Interface mutations in a minibinder against a hydrogenase maturation protease

The target was a hydrogenase maturation protease from Synergistales, represented by this sequence: MDADIHVWGIGNDIMGDDGVGIFVAKMLRRLSPSNIKVRICESVPENFISKSTMKDIRKLVIVDAAQMSLPPGSMRRISPIEPQSFISTHGLSFLRLLNHSAKECELIIIGIQPAMTGFSTKLSPLVRRAARELIKMILSGRLCEIPPLTS

The starting design was a minibinder of 94 residues: MKATAEHFRILRELERLFARLVRLQKRAERKEGGGPKAARVAYARTRLDEKARHLAETRRILANGSDRSSESMTRIMRKLRKQMKRLIRRLEAI

Predicted starting complex, target first:
């Protein structure tokens, strides 16, 4: 079965809101929608990058915590082509590796502004609420409603 | 919280795993420094540095105490252990 959308959750689930991408991915996996294939990459997303794997992906949604100088829980679409004023928890070097393998797919990067990234297995309330809203948007095909990151 | 015997047992294991990670990373850098797997080795270095910071924070918390429960800290340390073991396997596969 060909999935319409692939969703990759990136982050670290022992570092508070840095686990938000993993939370979104795990929730989507539990919901098991037929048109969405989920991968929980954790801190080793490079394990899923190969030309053969990426060849069949037409639309890839990456979810990660990002320091965007915005209120906690803010969500933005991040451009994969030009550097932005943001710091992802896993850096831009992952995007360079991904761009080599993913040039022929629609790449959508969703950053969620963290409130707290210390040692914790829990999301802050604002980030958890944002994650639940993102899940709804993914399930209903409403990612276009997420504003682009500008600065 | 006050550190328990279980916390120190897990900490000793984390220290051994981290020492193993450092050895594997150095070997991989010597072997693949300019080769076809150089990007994977560089990514693993980033992850190793992240684990070094997490281990240092773990040591600090166990030495100085924390507001969190003993069970919450145990859960964090067990997840960190799993993350280190996974990184070891990735380095061994390089």

The site combined two neighbouring surfaces of the target. Loop residues I14, M15 and F119 formed a hydrophobic patch bordered by N12 and D13, while the largely polar stretch from E42 to N47 surrounded the nonpolar V44. The binder approached both through its second and third helices and the loop between them. All structures and changes in binding described here were predicted by computation, and none was checked by experiment. Each design was made from, and compared with, the best one so far, called the working design.

The predicted affinity conferred by R40F exceeded that of the starting design. The arginine, in the second helix, had made no lasting contact, whereas the phenylalanine rested against target V44, probably helping to bury nonpolar surface. R40F was carried forward.

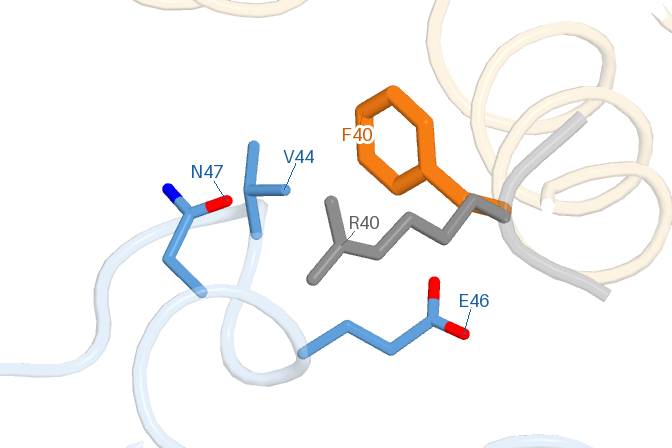
R40F near target V44, E46 and N47, with the old side chain in gray, the new one in orange and target residues in blue. Each close-up shows one of several predicted models, with close polar atoms joined by dashes; only those that persist from model to model count as bonds in the text.

Introducing Y43R gave no appreciable shift in predicted binding. The tyrosine, in the second helix, had hydrogen-bonded to the backbone of target S43 and lain against V44, P45 and E46. Arginine engaged only target E46, with a salt bridge that may have offset the losses. Y43 was retained.

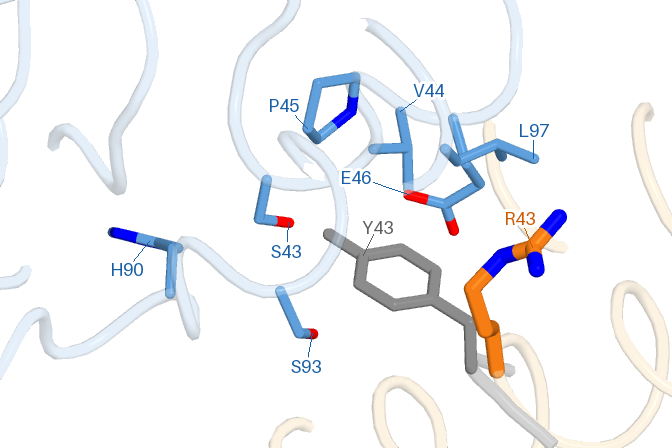
Y43R beside target S43, V44, P45 and E46.

According to the prediction, the design with H54F and Q83M bound far worse than the working design. Binder H54 had covered target I14, M15 and F119, while binder Q83 had touched I14 and hydrogen-bonded to target N12. Methionine cannot replace that amide chemistry, but the new complex could not be modelled reliably and neither mutation was tested alone. Both were discarded.

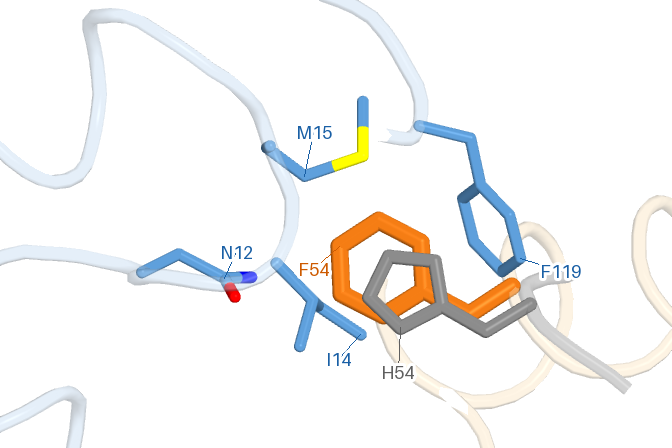
H54F among target N12, I14, M15 and F119.

Against the target, A39R made for an essentially unchanged binder in the prediction. The alanine had no stable partner, and the longer arginine only grazed target L97, suggesting a position at the margin of the interface. It was not kept.

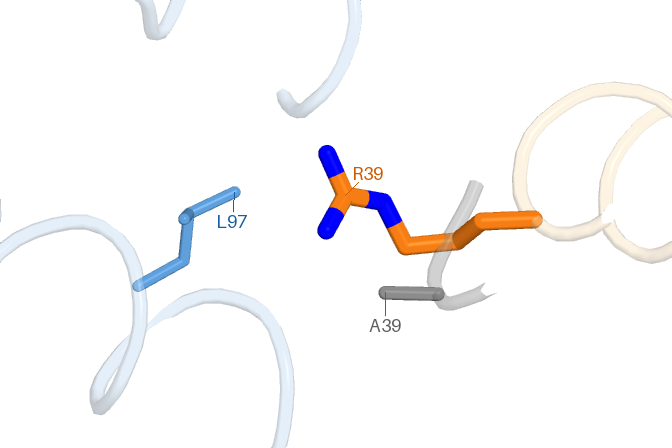
A39R near target L97.

Within the binder's loop, R68D decreased the predicted affinity. The arginine had hydrogen-bonded to the backbone of target F119. Aspartate is shorter and cannot donate such a bond, a plausible cause, although its placement was too uncertain to inspect. R68 stayed.

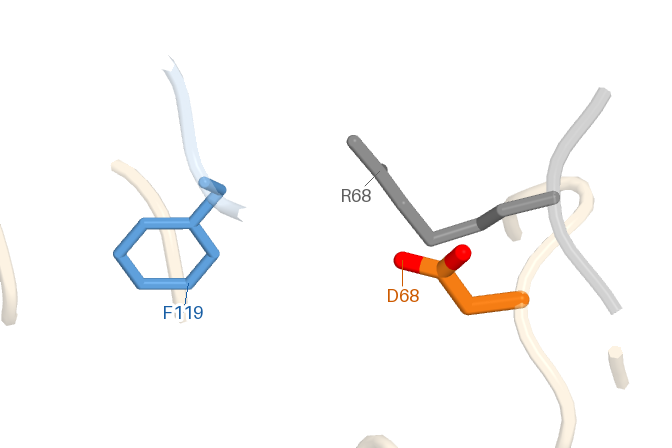
R68D beside target F119.

The computed affinity with I76S trailed that of the working design by a wide margin. The isoleucine, in the third helix, had pressed against target F119, and no dependable arrangement emerged with serine. A small polar side chain probably left the aromatic ring poorly covered, and the mutation was dropped.

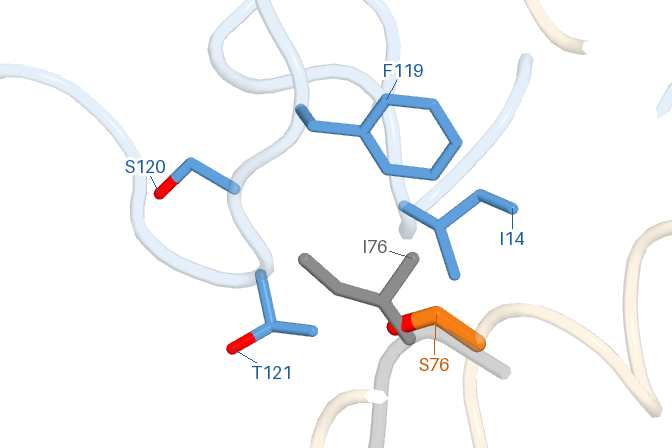
I76S with target I14, F119, S120 and T121.

Introducing R90Y brought an improvement in predicted binding. This third-helix position exchanged contact with target N47 for contact with V44, a partner that may favor an uncharged side chain. Binder F40 also reached target L97 and binder Y43 reached target S93 and F94, although binder H54 lost target I14. R90Y joined R40F in the working design.

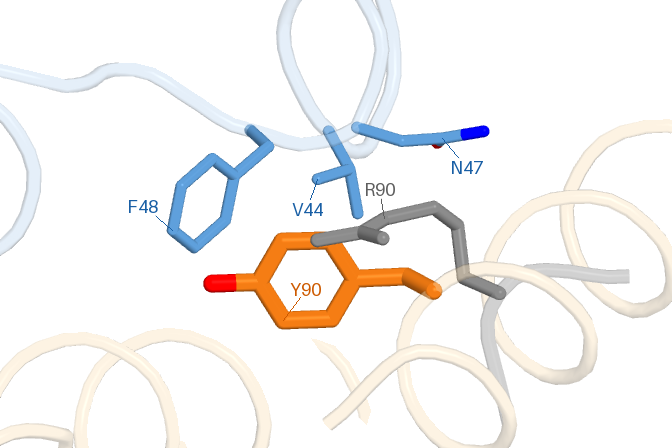
R90Y near target V44, N47 and F48.

The I76V design was predicted to bind worse than the working design. Isoleucine now spanned target I14 and F119, but valine, one carbon smaller, reached only F119. Hydrogen bonds also shifted elsewhere, so incomplete filling of the patch was a likely but unproven cause. I76 was retained.

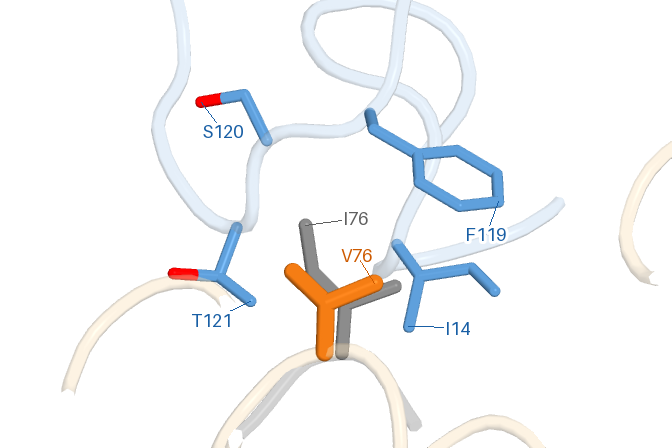
I76V with target I14 and F119.

Together, I76M and R86K made for a far worse binder in the prediction. Binder I76 had bridged target I14 and F119, whereas binder R86 had only brushed target E42. Flexible methionine may have fitted less well than branched isoleucine, but no trustworthy structure resulted and the lysine could also have contributed. Neither was kept.

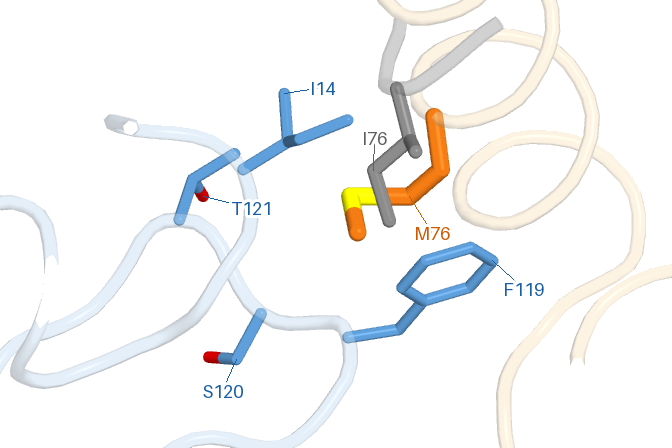
I76M with target I14 and F119.

The paired mutations Q83N and L87V greatly decreased the expected affinity. Glutamine had hydrogen-bonded to target N12, while the shorter asparagine merely skimmed N12, E42 and S43. Valine preserved the leucine's contact with target V44. The lost bond suggested that the amide needed its full reach, though the two effects were not separated. The pair was rejected.

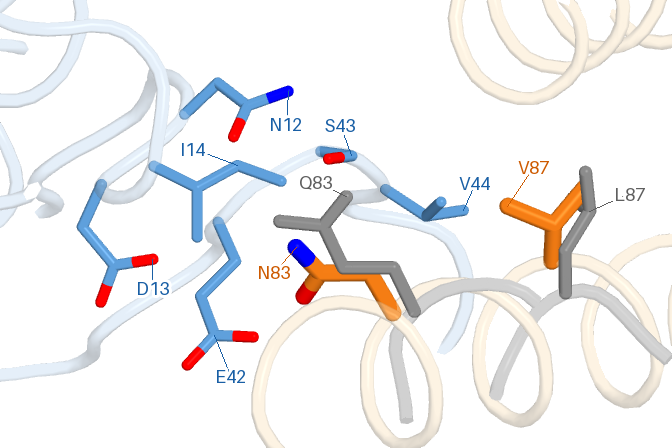
Q83N and L87V near target N12, E42, S43 and V44.

The predicted affinity conferred by K79R with Y90S roughly equalled that of the working design. Arginine kept the lysine's contact with target I14 but lost T121 and the salt bridge to D13, while escaping the like charge of target K26. Serine still touched target V44, as tyrosine had, so a ring may not have been essential there. Opposing effects could also have cancelled, and the working design stood.

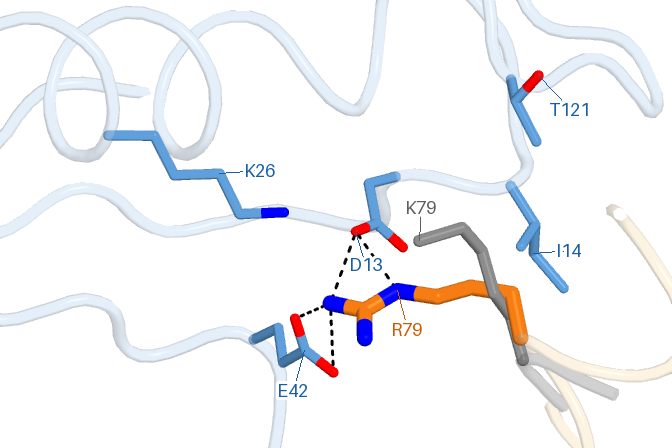
K79R among target D13, I14, K26 and T121.

Introducing L87R yielded an improvement in modelled binding. Leucine had leaned on target V44 from the third helix. Arginine instead formed a salt bridge with target E46 and a hydrogen bond to the backbone of S43, apparently making better use of this acidic, polar stretch. Binder F40 and Y43 also gained contact with target E46. L87R was carried forward.

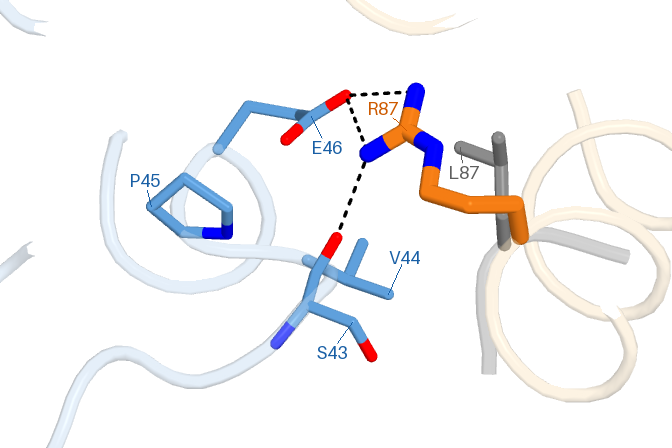
L87R beside target S43, V44, P45 and E46.

According to the prediction, the N64H design bound much as the working design did. Neither side chain at this second-helix position engaged the target consistently, and the asparagine was left in place.

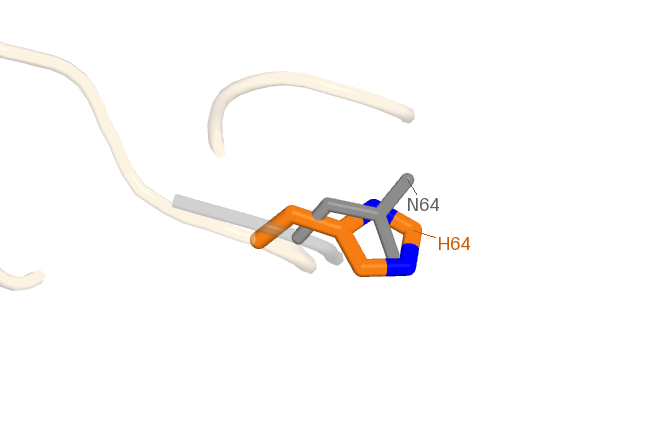
N64H, with no target residue close enough to be drawn.

M73V made for a much weaker predicted binder. Methionine had extended from the third helix to target F119, whereas valine held no persistent contact. Other contacts rearranged, but the simplest reading was that the shorter side chain could not reach the ring. M73 was retained.

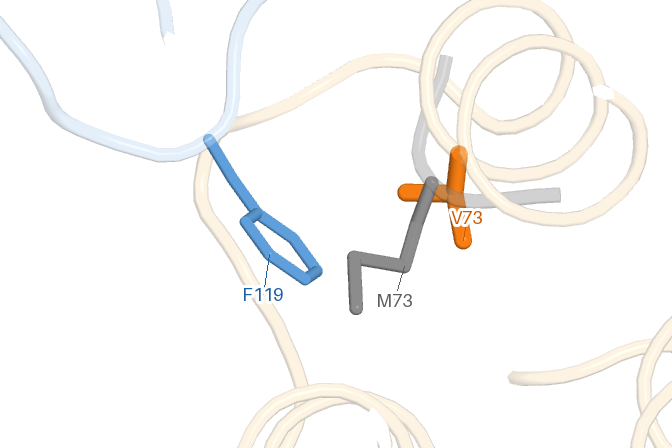
M73V near target F119.

In the second helix, H54Y decreased the computed affinity. Histidine had touched target M15 and F119; tyrosine kept both, added I14 and hydrogen-bonded to N12. These gains did not explain the decline. Its bulk may have displaced the binder, whose Y90 lost contact with target V44. The mutation was set aside.

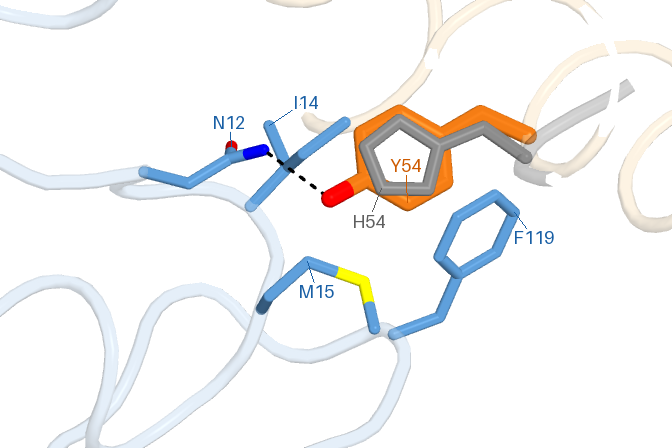
H54Y among target N12, I14, M15 and F119.

The predicted affinity conferred by R47M with H54N exceeded that of the working design. Arginine had made only glancing contact with target E42, S43, P45 and E46, whereas methionine settled against S43. Asparagine gave up the histidine's contact with target M15, kept F119 and hydrogen-bonded to N12, as binder E50 now did too. A compact polar residue may have suited this edge of the patch, but neither mutation could be credited alone. Both were kept.

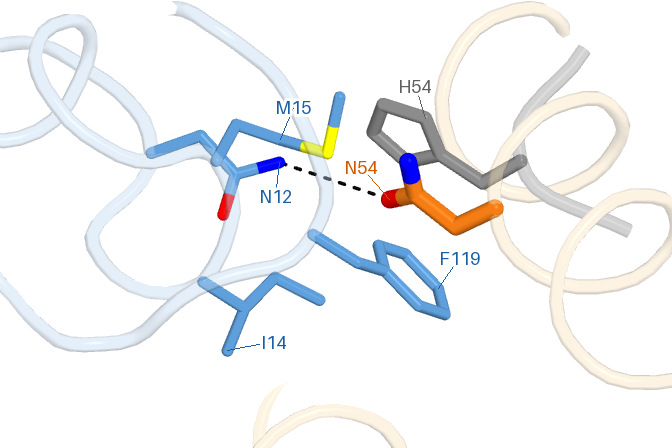
H54N among target N12, I14, M15 and F119.

Introducing I61M and L80M produced a decline in predicted binding. Binder position 61 still met target F119, and position 80 kept target I14 while adding F119. Elsewhere, binder K79 lost target T121 and binder R87 no longer lay against target S43. The flexible methionines may have disturbed the fit, though the contacts left the cause unclear. Both were discarded.

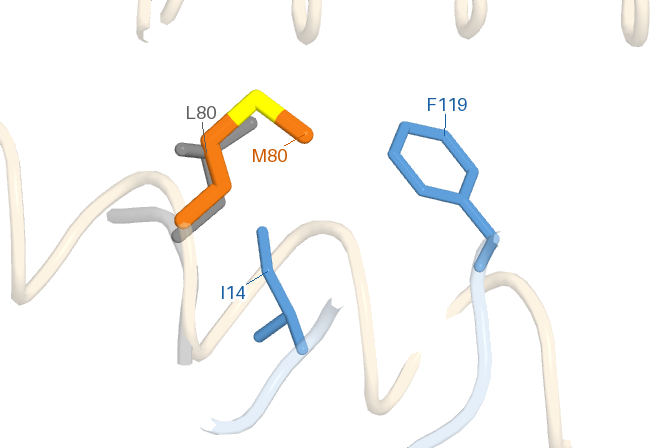
L80M beside target I14 and F119.

The best design overall carried R40F, R47M, H54N, L87R and R90Y. Its interface was modelled with confidence, and it was predicted to bind far better than the starting design.

Its sequence was: MKATAEHFRILRELERLFARLVRLQKRAERKEGGGPKAAFVAYARTMLDEKARNLAETRRILANGSDRSSESMTRIMRKLRKQMKRRIRYLEAI

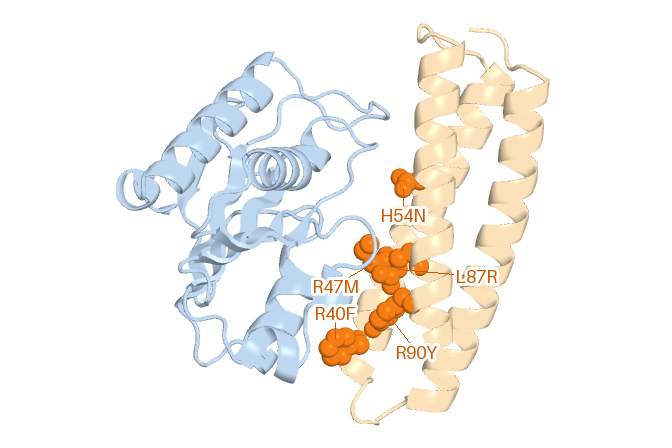
The final complex, with the target in pale blue, the binder in pale orange and the side chains that differ from the start as orange spheres.

Taken together, the predictions favored a closely fitted hydrophobic cover over target I14 and F119, supplied by binder I61, M73, I76 and L80, with binder R68 donating a hydrogen bond to the F119 backbone. Beside it, they favored polar side chains of suitable reach: binder E50, N54 and Q83 bonded to target N12, and binder K79 paired with target D13. On the other surface, binder F40 and Y43 spread aromatic rings over target E46 and L97, binder M47 met target S43, an uncharged residue at binder position 90 met target V44, and binder R86 and R87 paired with target E42 and E46, respectively. Binder position 43 also accepted arginine, and the mutations at 39 and 64 mattered little. The predictions disfavored shortening binder residues 73 or 76, an acidic residue at 68 and a larger ring at 54. Less certainly, because these were tested only in pairs, they also disfavored replacing Q83 or placing methionine at 61, 76 or 80.